# Reading a minibinder's interface with a GNAT acetyltransferase

The starting design is an 85-residue minibinder that rests two helices and its C-terminal tail against a GNAT family N-acetyltransferase from Burkholderiaceae.

Target: MNDSLVNRVALVPFEESATETQELFAQYEAALRDHIDSAFGWDDEFQRRRFIESYTRSDIRLVRVGANTAGYAVVRMLDDAIHLSLLILKPSFQRQGIGKDVLTSLMSEAARTGKAITLSCLRSNSEAVAFYESMKFQVTSTEEHFVNYRFPKPTK

Starting design: MVVARAEIEKLDDGSYRLKVYAEENLDEPEMDIILSPDPGGIEIKAPERPIPLLASQIRKIRKKGYSAEETAKILVFFLSGNFVA

The predicted pose of the binder on its target:
């Protein structure tokens, strides 16, 4: 029986691609607008301006699956942690294990550099909360609307 | 309360001062708080001057029933960009 090759995820620098920042915001809006609007209210002009100003271009990595760009992640390399600010997948690439492949790639990088992985998630985004907990992220604190997570760094 | 104006100012130590004024009293802010970015060291990127768009976003948050302090925390999280999908 032939084992099928699993499509491999690659995280490539956004700065080395032709993808426009406007396309990244459209994907962000598609993924998060309803959650933010339901919880807090969404103002289009504020959210677009905030998106442009909040993320350093060099922290953005495109999620590639073969020749396709499936989404992106915003990853900040801190002294003792890799901080995952965003993980956004296009709808056509969701529920196929690609998010798991991205986190597995980041976990490998974190292990090589002796770092934890940290992230925060909206509590109302139940699918995201379930996903990160299934990936063995541990709750470090819970606020009214956010849960903070940590994937621990390797022990010596 | 109806928000008339909001101001956010980056301070020398890297924190932010958020002032929110209600239509009922433009002389004293309804909210005047210092926002620390977070212990993770992530710098908040904020407008350099008061912007009507910030006030519009604040009004939407307050309309959901959040207190002024909760609204400030939600705004800081938005400005930090520190949450995943």

The binder's first helix lies along target residues 40 to 47, and its second covers target Phe40 and Phe46. The tail reaches toward target Leu32 and the strands carrying Leu86 and Ser120. All structures and binding effects here are computed, and none has been checked by experiment. Each variant makes replacements in the running best, initially the starting design, and is compared with it.

## The helices and tail

What does I61L+F77R do, given that binder Ile61 meets target Phe40 and binder Phe77 rests on target Phe146?

Result: The pair is predicted to be harmless, and the running best stays. Leu61 still touches target Phe40, while Arg77 keeps target Phe146 and adds a salt bridge to Glu143 and hydrogen bonds to Ser120 and Asn148. Hydrogen bonds lost from the binder's first helix may offset these gains.

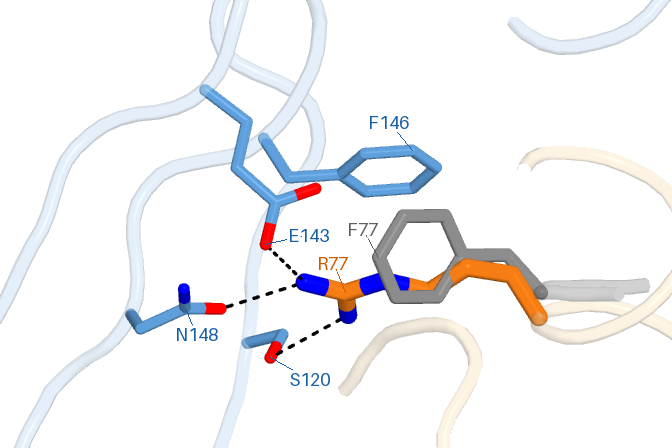
F77R, with the old side chain in gray, the new one in orange, and target Ser120, Glu143, Phe146 and Asn148 in blue. In every panel, a dashed line is a polar contact in that particular model; the text counts only contacts that most of the models share.

Binder Phe78, on the second helix, sits among target Ile36, Phe40, Phe46 and Arg50. How does F78K fare?

Result: Computed binding goes down sharply, and the binder cannot be placed reliably. A charged amine probably suits this largely nonpolar pocket poorly, especially beside an arginine.

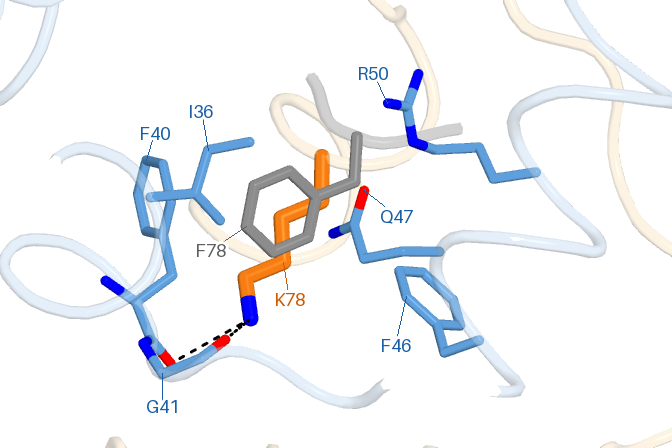
F78K among target Ile36, Phe40, Phe46 and Arg50.

On the binder's first helix, Leu54 touches target Phe46 and Ile61 touches target Phe40. What follows from L54V+I61P?

Result: This variant is expected to hurt greatly, with no dependable bound model. Proline may disrupt the helix and valine may fall short of its partner, but their effects cannot be separated.

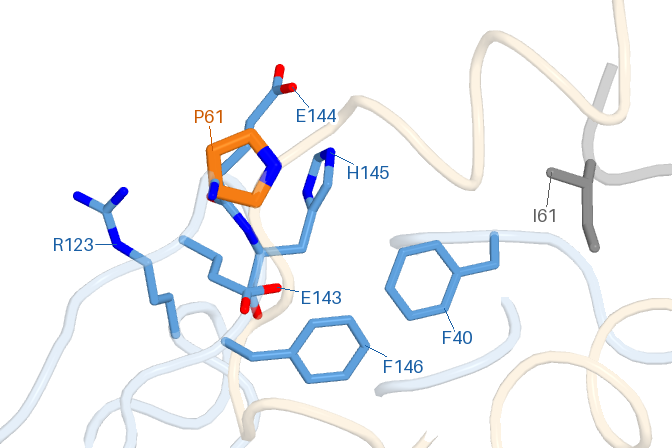
I61P, laid onto the earlier design's pose, near target Phe40 and His145.

In the binder's tail, Val84 nestles against target Leu84, Leu86, Leu119 and Tyr132. What happens with V84Q?

Result: Computed binding holds about level, and valine stays. Gln84 keeps only target Leu86 from that cluster but preserves a backbone hydrogen bond to target Ser120, which may matter more than the side chain.

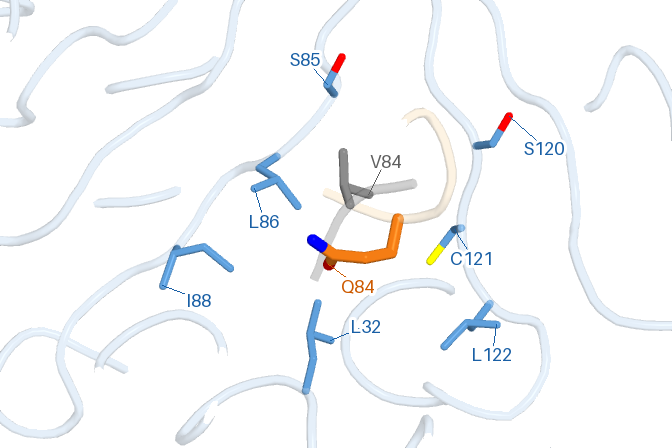
V84Q beside target Leu86 and Ser120.

Binder Leu53 leans on target Glu45 from the first helix. Does L53I change anything?

Result: The replacement is predicted to be harmless and is not kept. Ile53 also reaches target Phe46 and Arg49, but these added contacts bring no evident benefit.

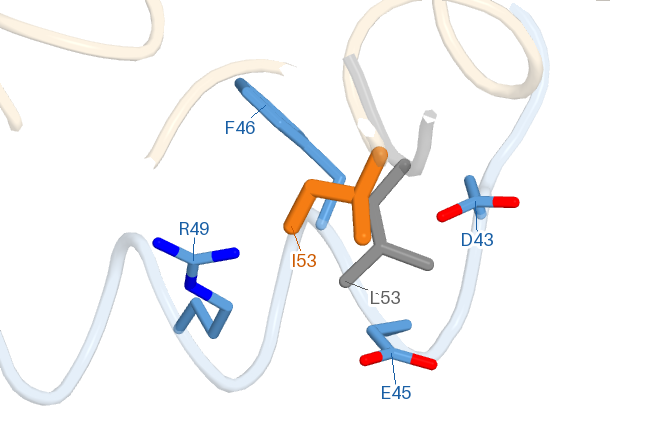
L53I beside target Glu45, Phe46 and Arg49.

What about I61M+F78V, which changes two binder neighbors of target Phe40, the latter also touching target Ile36, Phe46 and Arg50?

Result: The pair is predicted to be very harmful, leaving the binder's placement uncertain. Valine is short and favors helices poorly, so it may underfill the pocket, though methionine could share the blame.

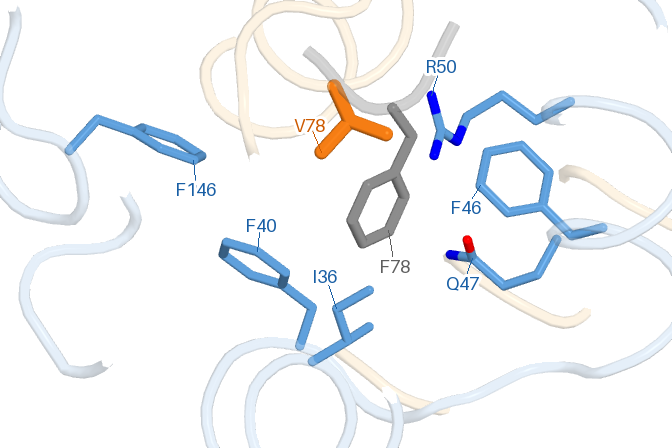
F78V among target Ile36, Phe40 and Phe46.

How does F78L alone fare in that pocket, lined by target Ile36, Phe40, Phe46 and Arg50?

Result: Computed binding goes up, and this becomes the running best. Leu78 keeps both target phenylalanines and the backbone hydrogen bond to target Arg50, while binder Phe77 gains contact with target Phe40. Leucine may fill the space more comfortably than a ring while remaining nonpolar.

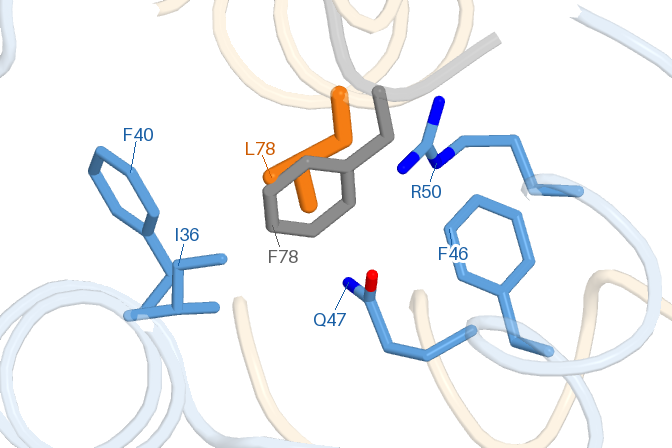
F78L with target Phe40, Phe46 and Arg50.

Binder Gln57, on the first helix, hydrogen bonds to the backbone of target Gly41 and Asp43 and lies against Asp43 and Phe46. What does Q57N do?

Result: It is expected to hurt badly, and no reliable complex emerges. Asparagine offers the same amide on a shorter stalk, probably too short to reach the target backbone.

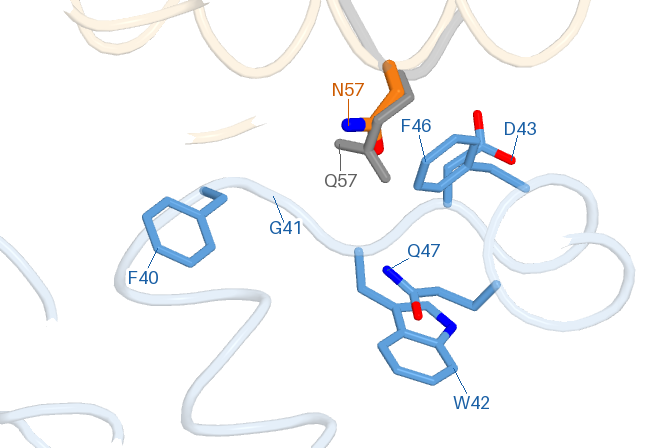
Q57N near target Gly41, Asp43 and Phe46.

## The chain ends and neighboring helix positions

Binder Val2 only grazes target Ser54, Thr56 and Arg76. Binder Leu79 touches target Phe46, and binder Phe83 meets target Tyr28, Leu32 and Ile36. What comes of V2R+L79E+F83L?

Result: The combination is predicted to be helpful, and all three replacements carry forward. Arg2 forms a salt bridge with target Asp59 and Glu79 with target Arg49, although each also sits near a like charge. Leu83 trades target Tyr28 for Leu122. The new charge pairs may explain the gain, but no replacement is tested alone.

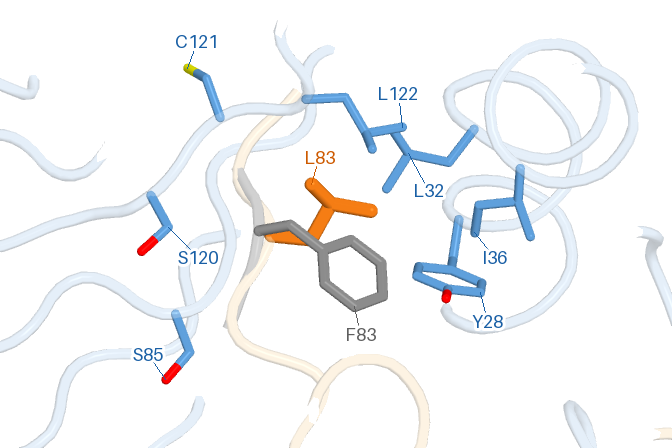
F83L among target Tyr28, Leu32, Ile36 and Leu122.

Binder Arg2 now engages target Ser54, Thr56 and Asp59, binder Tyr66 hydrogen bonds to the backbone of target Ala39, and binder Leu83 touches target Leu32, Ile36 and Leu122. How does R2N+Y66F+L83N compare?

Result: Computed binding goes down. Asn2 finds no lasting partner, Phe66 lacks the hydroxyl for the hydrogen bond, and Asn83 loses target Ile36 while bonding to the backbone of target Leu122. Any of these losses could contribute.

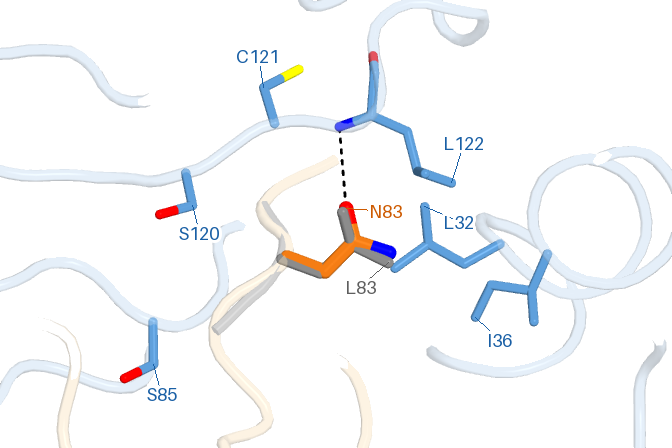
L83N near target Leu32, Ile36 and Leu122.

In the running best, binder Ile61 makes only glancing contact with target Phe40. What is the effect of I61Q?

Result: It is predicted to be very harmful, with no trustworthy bound arrangement. So light a contact does not explain this. A nonpolar side chain here may help organize the binder around target Phe40.

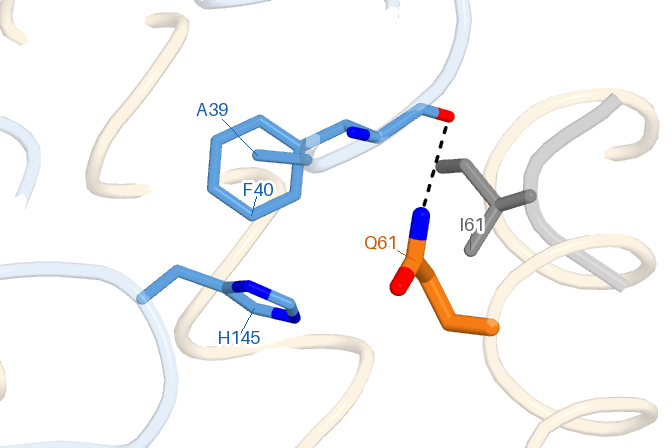
I61Q near target Ala39, Phe40 and His145.

Binder Arg2 pairs with target Asp59 but lies close to target Arg76, and binder Leu83 sits against target Leu32, Ile36 and Leu122. What does R2K+L83F do?

Result: The pair is expected to help and enters the running best. Lys2 gives up both the salt bridge and the like-charge approach, and hydrogen bonds to the backbone of target Glu53. The restored Phe83 has the same partners as leucine, and binder Glu79 gains contact with target Phe46. Fuller packing by the ring or less repulsion could be responsible.

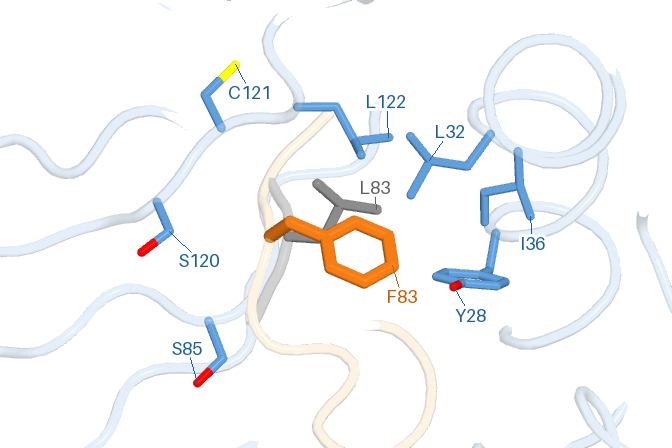
L83F among target Leu32, Ile36 and Leu122.

Binder Ser80 brushes target Arg50 and Ser54, binder Asn82 hydrogen bonds to target Ser85, and binder Ala85 touches target Leu32. What if all three grow, in S80T+N82Q+A85V?

Result: Computed binding goes down steeply. Thr80 has no steady partner and Gln82 exchanges its hydrogen bond for contact with target His83, although Val85 adds target Ala31 and Ile88. Binder Phe83 also loses target Leu122, suggesting that the extra bulk shifts the tail.

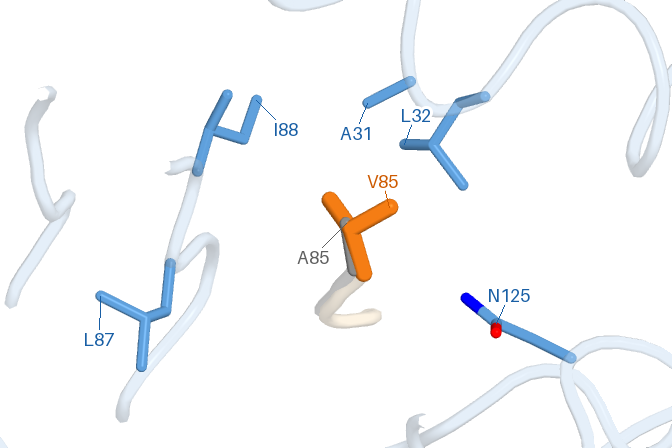
A85V near target Ala31, Leu32 and Ile88.

The backbone of binder Met1 hydrogen bonds to target Ser54, and binder Asn82 bonds to target Ser85. How does M1K+N82L fare?

Result: This pair is expected to hurt greatly. Lys1 makes a backbone bond with target Glu53, while Leu82 touches target His83 and bonds through its backbone to target Ser120. The link to target Ser85 is again missing, a plausible cause that this variant does not isolate.

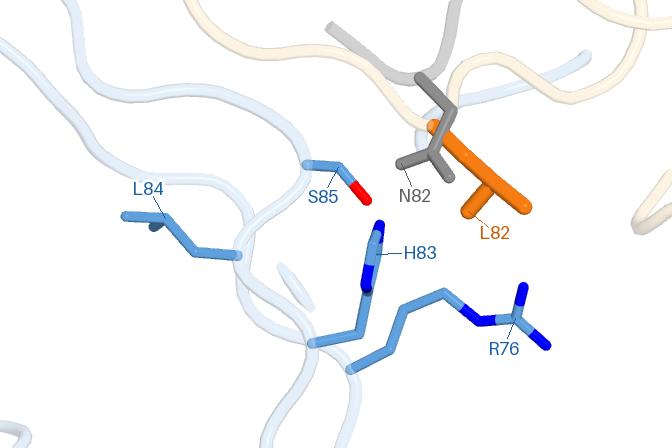
N82L beside target His83 and Ser85.

## Around target Asp43, Arg49 and Ser85

Binder Gln57 hydrogen bonds to the backbone of target Gly41 and rests on target Asp43 and Phe46. What happens with Q57T?

Result: The replacement is predicted to be very harmful. Thr57 keeps target Phe46 and bonds through its backbone to target Asp43, but loses Gly41. Binder Lys60 also loses its salt bridge to target Asp43. Threonine probably lacks the necessary reach.

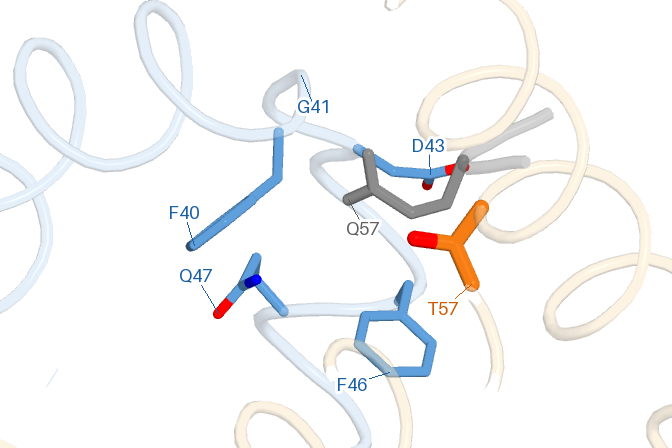
Q57T near target Gly41, Asp43 and Phe46.

And Q57Y, which offers a larger side chain to the same target Gly41, Asp43 and Phe46?

Result: Computed binding goes far down. Tyr57 retains all those partners, so its contacts do not explain the drop. Taken with asparagine and threonine, it suggests that the site needs glutamine's particular length and flexibility.

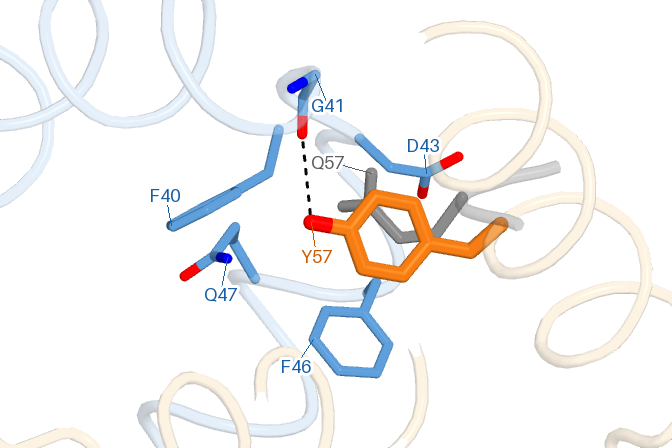
Q57Y near target Gly41, Asp43 and Phe46.

Binder Glu79 touches target Phe46 and pairs with target Arg49, while binder Asn82 bonds to target Ser85. What does E79L+N82D do?

Result: The pair is expected to hurt. Leu79 keeps target Phe46 but cannot form the salt bridge, while Asp82 hydrogen bonds to target His83 and Ser85. Binder Leu53 and Leu54 both lose target Phe46. The missing charge pair or the cost of burying aspartate may outweigh the added bonding.

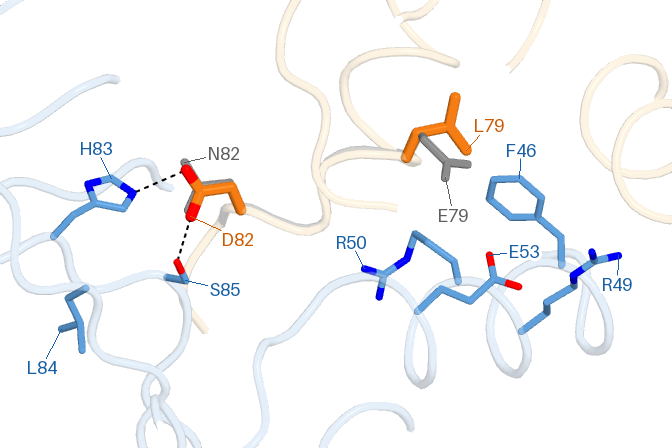
E79L+N82D with target Phe46, Arg49, His83 and Ser85.

## The whole interface

The best design overall comes from the R2K+L83F variant and differs from the start by V2K+F78L+L79E. Its computed binding is far better than the starting design's, and its interface is modeled with confidence.

Final design: MKVARAEIEKLDDGSYRLKVYAEENLDEPEMDIILSPDPGGIEIKAPERPIPLLASQIRKIRKKGYSAEETAKILVFLESGNFVA

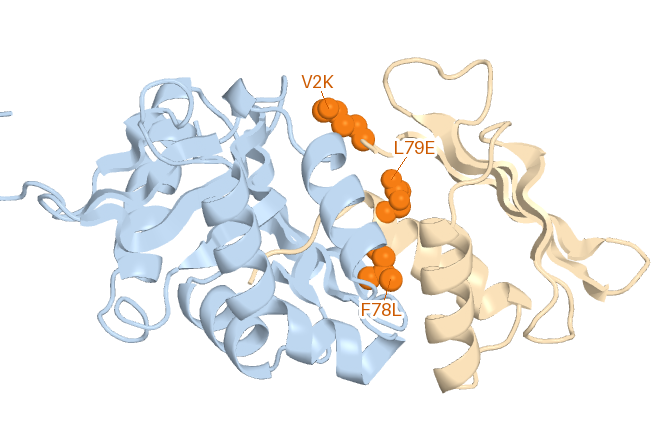
The final complex, with the target in pale blue, the binder in pale orange and side chains that differ from the start as orange spheres.

The predictions favor a nonpolar face over target Phe40 and Phe46, with leucine at binder position 78 and isoleucine, or perhaps leucine, at 61. Beside it, they favor binder Gln57 reaching the backbone of target Gly41. In the binder's tail, they favor Asn82 bonded to target Ser85 and a large nonpolar residue at 83 against target Leu32, Ile36 and Leu122. Binder Lys2 near target Glu53 and binder Glu79 opposite target Arg49 complete the picture, although the evidence for positions 2, 79, 82 and 83 comes only from combined replacements.

Binder positions 53 and 84 each tolerate the one alternative tried. The predictions argue against lysine at 78, glutamine at 61, and shorter or bulkier side chains at 57, and less directly against proline in the first helix or added bulk around 82.